Interviewer: One aspartate on the target, chorismate mutase from Candidatus Marinimicrobia, engages three neighbours in a single VH loop of the starting antibody. Here are the sequences, numbered straight along each chain.
Target: MDRIKEIRKAIDSIDTDLLKLLNDRAQLAIELGEIKNELGLAIYDPTREREIIKMMLSKNDGPLDNQAVVGLFQRIIDESRRVEKFSVSSDKNITAKNKQRESK
Starting design: VH: EVKLVESGGGLVQPGGSLKLSCATSGFDFGFHTMYWVRQNSEKRLEWVAFIMASGRVKFYADIVKGRFTISRDNAKNTLYLQMSRLKSEDTAMYYCTRFQLRLDFPLGVLSYLPDWGQGTLVTVSA VL: DIQMTQTTSSLSASLGDRVTISCRASQDIKKDLNWYQQKPDGTVKLLIFYSNNLHSGVPSRFSGSGSGTDYSLTISNLEQEDIATYFCQQARSFSTTFGGGTKLEIL

In silico complex, binder last:
Amino acid sequence: MDRIKEIRKAIDSIDTDLLKLLNDRAQLAIELGEIKNELGLAIYDPTREREIIKMMLSKNDGPLDNQAVVGLFQRIIDESRRVEKFSVSSDKNITAKNKQRESK
Amino acid sequence: EVKLVESGGGLVQPGGSLKLSCATSGFDFGFHTMYWVRQNSEKRLEWVAFIMASGRVKFYADIVKGRFTISRDNAKNTLYLQMSRLKSEDTAMYYCTRFQLRLDFPLGVLSYLPDWGQGTLVTVSA
Amino acid sequence: DIQMTQTTSSLSASLGDRVTISCRASQDIKKDLNWYQQKPDGTVKLLIFYSNNLHSGVPSRFSGSGSGTDYSLTISNLEQEDIATYFCQQARSFSTTFGGGTKLEIL
């Protein structure tokens, strides 16, 4: 029982660090969305998203298998895109952006 | 109650160094981006540096790049600013501030500095 | 960088008055404008965020308005404790900038 509690505390610490890293990443995505908006660039960048996945697979030493790594990073990228779109839509086009997102 | 307490200011000669600290309590420090903001003798406020929650992402105002280093110790709930090659233009009251970012439908992205310390004075004089 | 201008550097009024402090941005900041109060002792507090949203614990006699490049802070029923310098801040970018401040004095 004491060993289980020790392992759970360690996992809790790792999960806390994961959350901080994910939110730091999201904050950078917000800034990137503002820059893309100023430059007239599209939010969705499938080439970059594929490169992120490729890079993560090249670094994966387990114990997560490659299917798990793809699934996790695809979810991270999807949520990052959602945050990035939200930062751009706050000004004028909230309804227009919501319609575009729903139709896809 | 949120508290931010800066320390480490003082009188220093041009070219000198100082390390500022900001002890924090009353909020979950490790989950917040933190800023250093300074106020010069003409009372103008300007951001100096910020560091994101993980401590891995840092940004600096152009006028301090290469001379100042922001850091944090999340275990001690403390923010730091290492200042080197100080100039007379760096004379200011230095404030530690908490950054708040919220996604708020339908307003969008909201960001502001809700909590400020009392400041620590840095004077750079020959 | 987005330049923030408060053209009135000092303003005098009487207790009970209504005052308006102006702030202009060099470009459209889409309501990403905050207001801060700095007391004479140097204490800084957030008053208003996103142009017109009152921060928790701030008296309702404070209000904000504006959009685009032009913003204002209004203080109604001026009280002695309102002696302070008021700063606007654009939060459109992480590279945030502040106005030069408007010092409010009570006659």
What surrounds that residue?

Designer: It is D24, on a mostly helical site. VH M52 packs against it, A53 makes a backbone H-bond to it, and S54 H-bonds to it through both backbone and side chain. Nearby, VH F31 packs on target T16, L19 and K20, while VL R92 forms salt bridges with target E34 and D91. Structures and rankings alike are computed: plausible, but not measured.

Interviewer: The first candidate carries VH V57K/F99I. How does it fare?

Designer: It ranks far lower, so the start remains the best design so far. V57, in CDR-H2, packs on target L28; F99, in CDR-H3, only grazes Q27. The variant has no reliable modelled pose, so its new contacts can't be read. A likely factor is lysine's charge facing a greasy leucine, though the two swaps aren't separated.

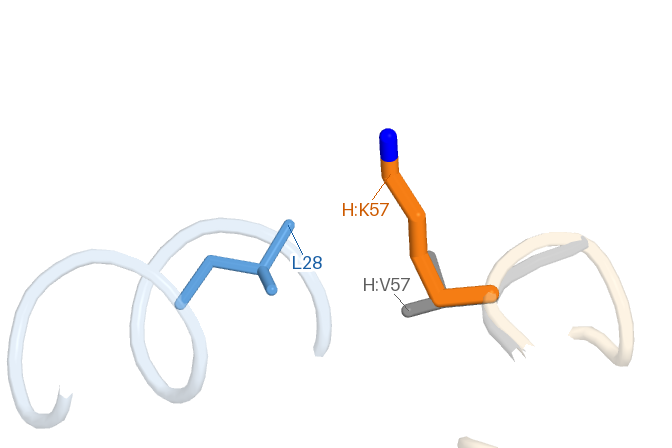
VH V57K beside target L28, with the old side chain gray, the new one orange and the target residue blue. Throughout, dashed lines are the polar contacts of just the one model drawn; a bond that most other predictions lack is treated as absent in the text.

Interviewer: Next come VH D104V and VL K31R, one in CDR-H3 and one in CDR-L1.

Designer: This candidate ranks higher, and both swaps are carried forward. The contacts don't explain why: residue 104 just brushes target F86 before and after, and residue 31 of VL has no steady contact either way.

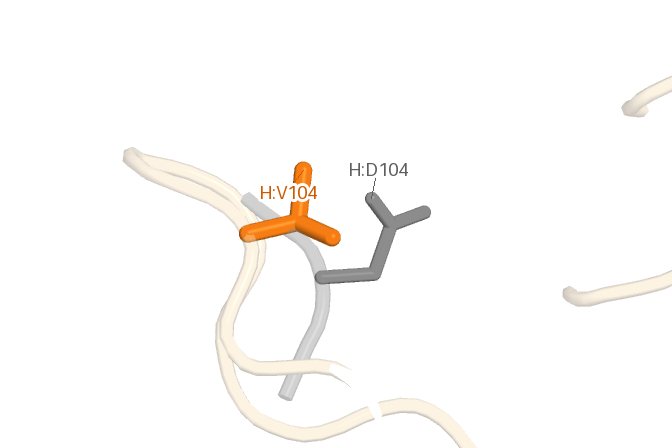
VH D104V, with no target residue close enough to be drawn.

Interviewer: Now four swaps together: VH S54K/R56Y/V57K with VL Y50D. What happens?

Designer: The candidate ranks far lower and is dropped. In the best design so far, S54 holds D24 and packs on K20 and L21, R56 packs on L21, V57 covers L28, and VL Y50 lies against target K92. None of the replacements can be placed with confidence. Two new lysines near target K20 may add charge repulsion, but the blame can't be divided.

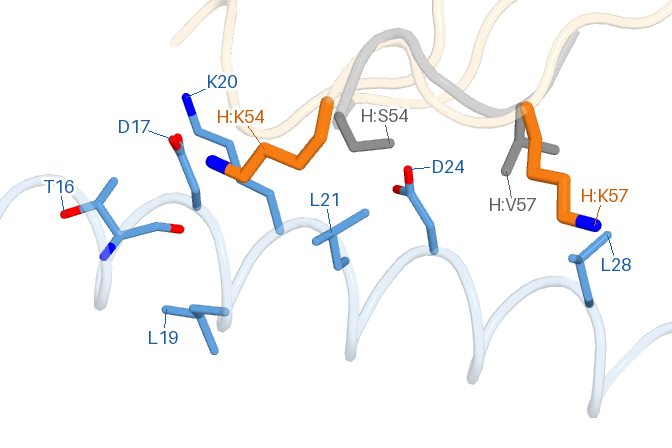
VH S54K and V57K, with target T16, D17, L19, K20, L21, D24 and L28.

Interviewer: VH F31D/P106F changes CDR-H1 and CDR-H3. Where does that land?

Designer: Far lower in the ranking, so neither swap is kept. F31's ring packs on T16, L19 and K20 of the target; P106 packs on D91 and shares a backbone-to-backbone H-bond with it. The model finds no dependable arrangement for the variant. Aspartate probably gives up the nonpolar contact with L19, but P106F could also contribute.

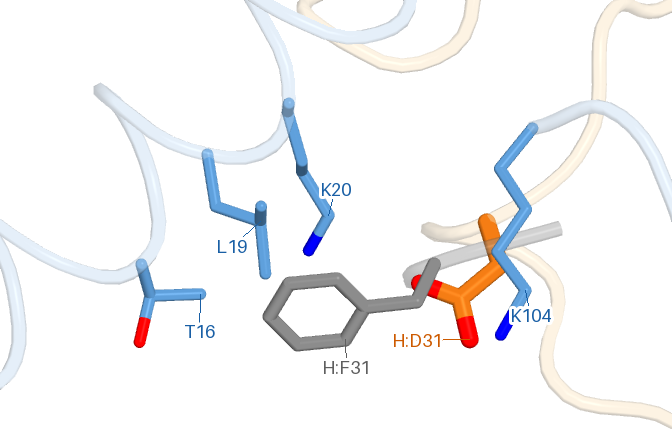
VH F31D, with target T16, L19, K20 and K104.

Interviewer: What about VH A53L/S54M, right at D24?

Designer: That pair ranks lower, and the best design so far stands. Before the change, A53 gives D24 a backbone H-bond, and S54 adds its own backbone and side-chain H-bonds. Afterwards the pose is too uncertain to read. Methionine lacks serine's hydroxyl, which plausibly costs the side-chain bond, yet A53L may matter as well.

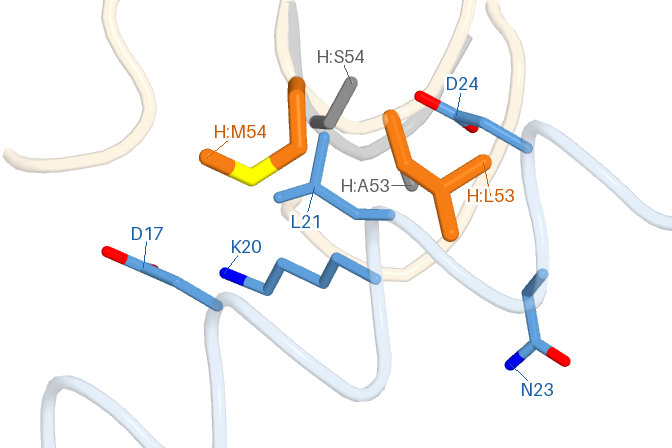
VH S54M and A53L, with target D17, K20, L21, N23 and D24.

Interviewer: The following candidate combines VH T33Y/R56K/F105S/P106D.

Designer: It ranks far lower and goes no further. T33 H-bonds to target Q27, R56 packs on L21, F105 on F86, and P106 on D91 with a backbone H-bond. The new contacts are unresolved. P106D would set one negative charge near another at D91, a possible penalty among four untested separately.

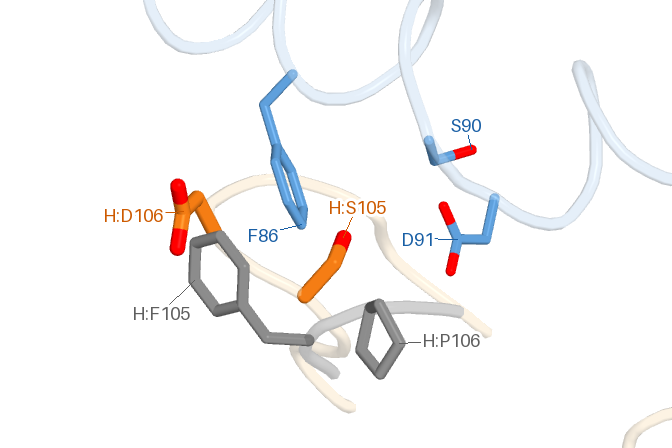
VH P106D and F105S, with target F86, S90 and D91.

Interviewer: And VH G30W/S54I/V109R with VL Y50F?

Designer: This one ranks lower; nothing is carried forward. G30 merely skims K20, S54 anchors D24, and VL Y50 packs on K92. V109 packs on I30, F86 and S87, with a backbone H-bond to K92. No trustworthy pose emerges for the variant. Isoleucine cannot replace serine's side-chain H-bond to D24, one likely loss among several changes.

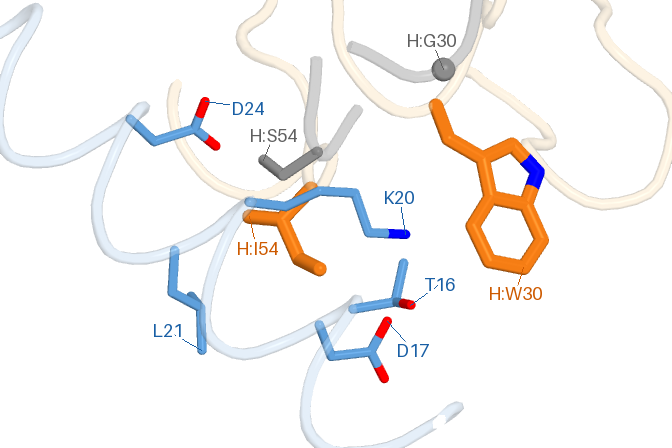
VH S54I and G30W, with target T16, D17, K20, L21 and D24.

Interviewer: Four more VH swaps: F31H/A53Y/F59L/L107H. Does the ranking move?

Designer: Yes, far lower, so the best design so far is unchanged. F31 packs on T16, L19 and K20, and F59 on L28. A53 makes its backbone H-bond to D24, while L107 has backbone H-bonds with S90 and K92. How the replacements sit is unclear. Histidine is more polar than phenylalanine, which may suit L19 less well, but no single swap can be singled out.

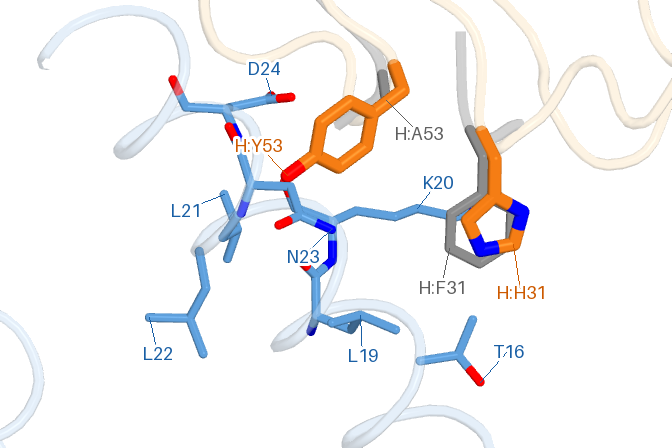
VH A53Y and F31H, with target T16, L19, K20, L21, L22, N23 and D24.

Interviewer: VH V57K returns, now paired with V109D.

Designer: The pair ranks far lower and is set aside. V57 covers L28, and V109 sits against I30, F86 and S87. The variant's pose can't be trusted. Both swaps put charge where a small nonpolar side chain meets nonpolar target residues, a probable mismatch, though their shares remain unknown.

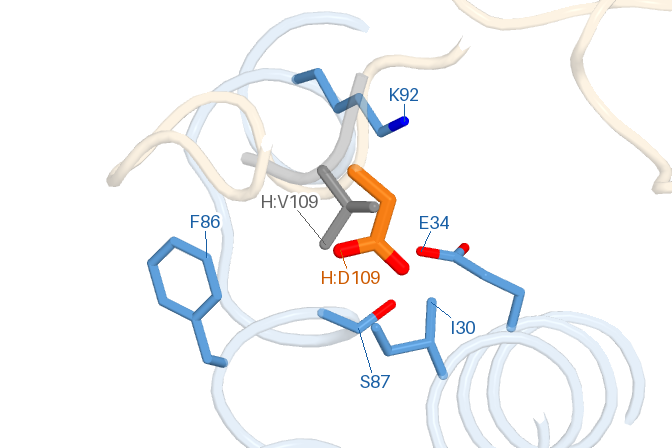
VH V109D, with target I30, E34, F86, S87 and K92.

Interviewer: Then VH T33A/F99L/G108L and VL S93D?

Designer: Far lower again, with no swap retained. T33 supplies an H-bond to Q27; F99, G108 and VL S93 make only glancing contacts, the last with target E31. The replacements have no settled pose. Aspartate at VL 93 would bring like charge towards E31, a plausible problem, but the loss of T33's hydroxyl is bundled with it.

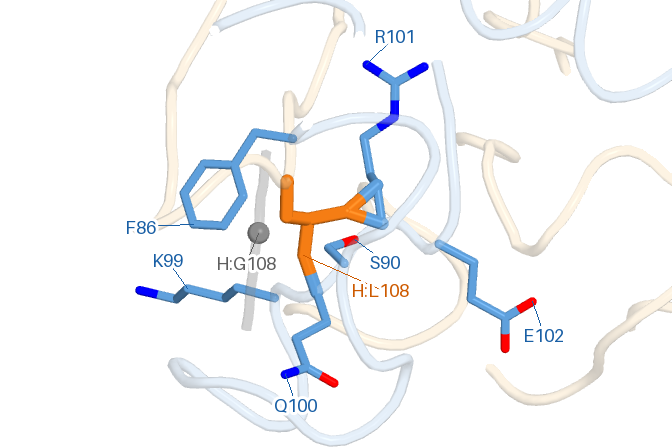
VH G108L, with target F86, S90, K99, Q100, R101 and E102.

Interviewer: VH F105S now appears with only one partner, VL D32N.

Designer: The candidate ranks level, so the existing best is kept. F105's packing on F86 shrinks to a light touch, and VL D32 loses its salt bridge with target K92. VH L103 gains packing on V83, which may offset some of the loss. Together, those two original contacts seem to be worth little in the prediction.

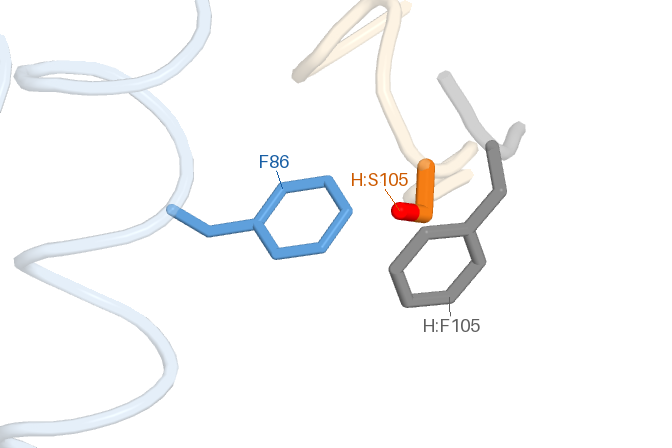
VH F105S, with target F86.

Interviewer: VL 32 changes again, this time as D32R, alongside VH A53Y.

Designer: It ranks higher and becomes the best design so far. Y53 packs on K20, N23 and D24 while keeping the backbone H-bond to D24. VL R32 trades the salt bridge with K92 for one with E34. VH V57 also gains packing on D24, and L103 on I30. The larger aromatic surface at 53 is a reasonable explanation, but the arginine may share the credit.

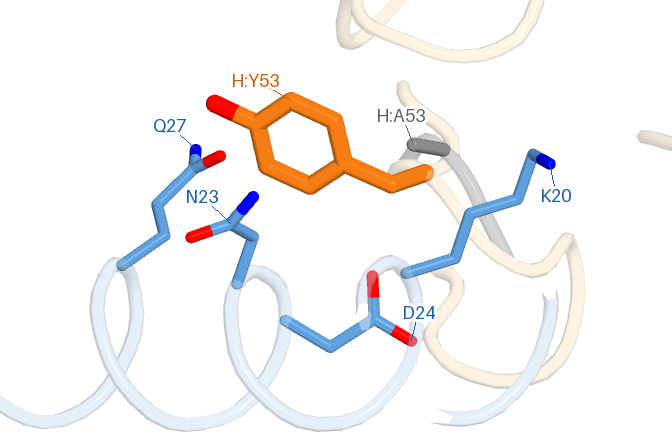
VH A53Y, with target K20, N23, D24 and Q27.

Interviewer: Next, VH F105P/S111K, both in CDR-H3.

Designer: This candidate ranks higher, and both swaps carry forward. The pose shifts. F105 had packed on F86 and N93; P105 only brushes F86. K111 comes close to E31 and E34, where its positive charge may help. VL S93 gains an H-bond to E31 and VL F94 a backbone H-bond to it, while VL R92 loses a salt bridge with E38.

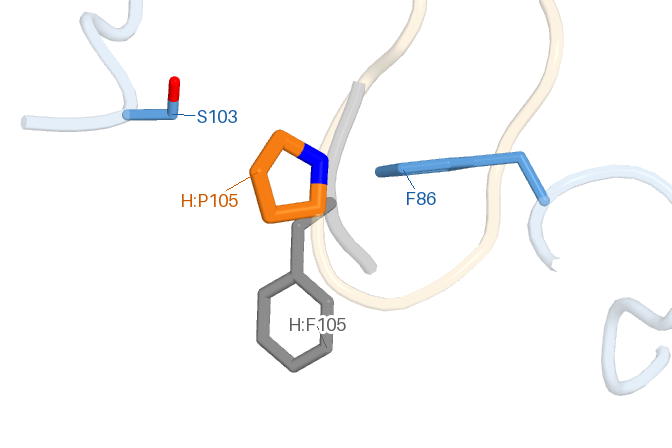
VH F105P, with target F86 and S103.

Interviewer: What do VH P106G and VL R92I do together?

Designer: They leave the ranking about the same, so neither is adopted. After the earlier shift, P106 makes only slight contact with F86; G106 instead grazes S90 and I94. VL R92 has a salt bridge with E34, whereas I92 scarcely meets it. VL R32 already offers positive charge near E34, which might cushion the loss.

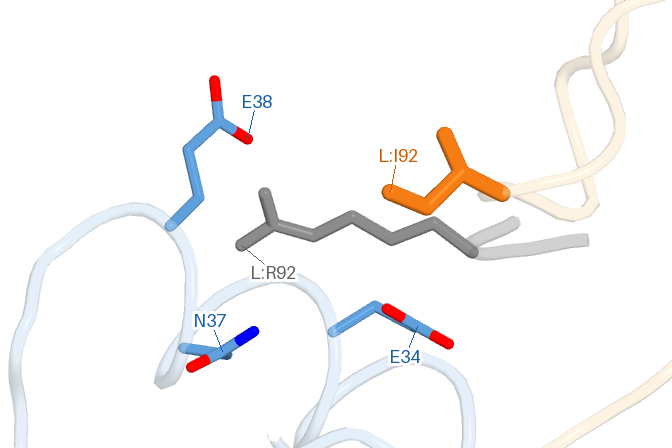
VL R92I, with target E34, N37 and E38.

Interviewer: Now VH Y53P/S54Y with VL R31P/S93P.

Designer: The result is far lower, and the best design so far holds. Y53 packs on K20, N23 and Q27 and makes a backbone H-bond to D24; P53 keeps only the packing on K20. Y54 packs more widely, on D17, K20 and L21, but loses the side-chain H-bond to D24. VL P31 loses contact with D91, and P93 its H-bond to E31. Less aromatic surface at 53 is one likely cost among these.

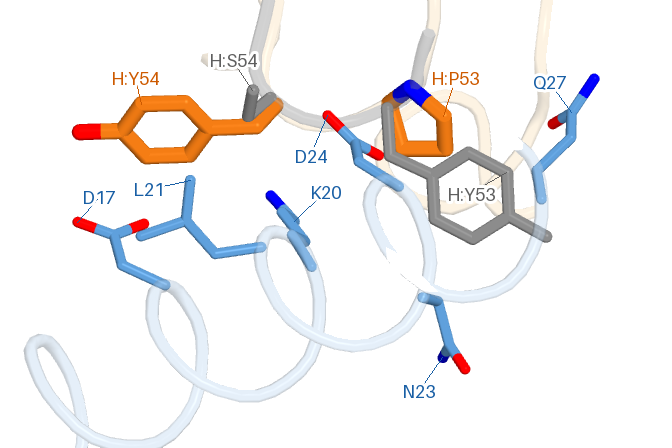
VH S54Y and Y53P, with target D17, K20, L21, N23, D24 and Q27.

Interviewer: And VH Q100E/P114V with VL Q27R/S95R?

Designer: That set ranks higher and is carried forward. VL Q27 has an H-bond to target E38; R27 packs on E38 and forms a salt bridge with it. The opposite charges offer a sensible reason. VL residue 95 only skims E31 before and after, and the two VH positions touch nothing steadily, so their effects are unresolved.

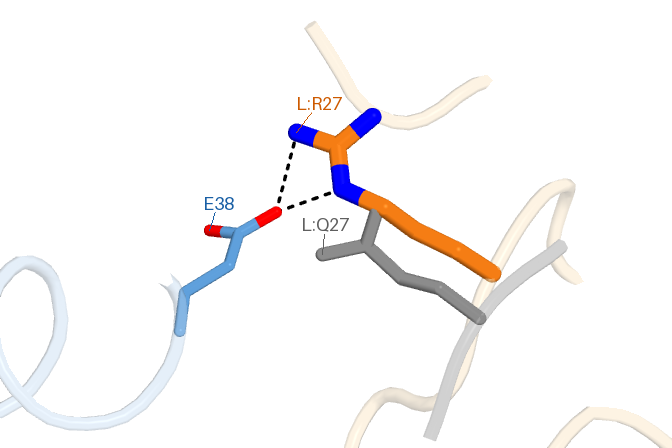
VL Q27R, with target E38.

Interviewer: Which design finishes as the overall best?

Designer: That same candidate, which ranks far higher than the start. It carries VH A53Y/Q100E/D104V/F105P/S111K/P114V and VL Q27R/K31R/D32R/S95R.
Final design: VH: EVKLVESGGGLVQPGGSLKLSCATSGFDFGFHTMYWVRQNSEKRLEWVAFIMYSGRVKFYADIVKGRFTISRDNAKNTLYLQMSRLKSEDTAMYYCTRFELRLVPPLGVLKYLVDWGQGTLVTVSA VL: DIQMTQTTSSLSASLGDRVTISCRASRDIKRRLNWYQQKPDGTVKLLIFYSNNLHSGVPSRFSGSGSGTDYSLTISNLEQEDIATYFCQQARSFRTTFGGGTKLEIL

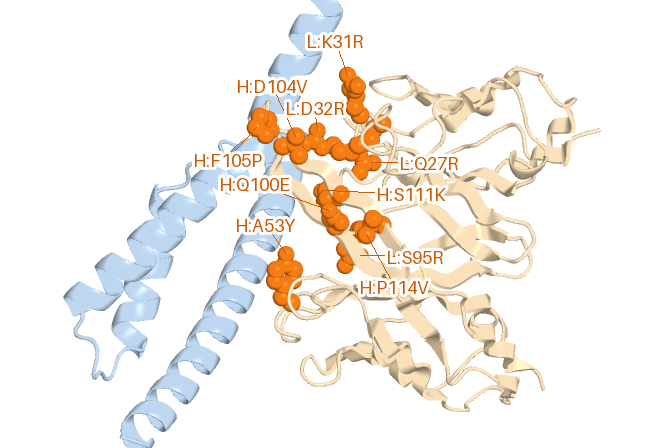
The whole final complex, with the target pale blue, the binder pale orange and the side chains that differ from the start shown as orange spheres.

Interviewer: So what does this target want from a binder?

Designer: The predictions favor a nonpolar VH core: F31 over T16, L19 and K20, V57 and F59 on L28, L101 and V109 on I30, and L103 on V83 and F86. Charge at 57 or 109 appears only in candidates that rank lower, always with other swaps. Around D24, they favor a small polar serine at 54 and an aromatic tyrosine at 53, although tyrosine also appears in one poor combination. T33, which H-bonds to Q27, is best left alone, since both candidates that change it fall.

On the VL side, E31, E34 and E38 call for positive or H-bonding partners: arginine at 27 and 32, and serine at 93. Avoid adding negative charge there. R92 looks less essential, because its loss alongside P106G leaves the ranking level. VH 105 is forgiving too: proline and serine both occur without a drop. Most of these lessons come from combined swaps, so each deserves testing alone.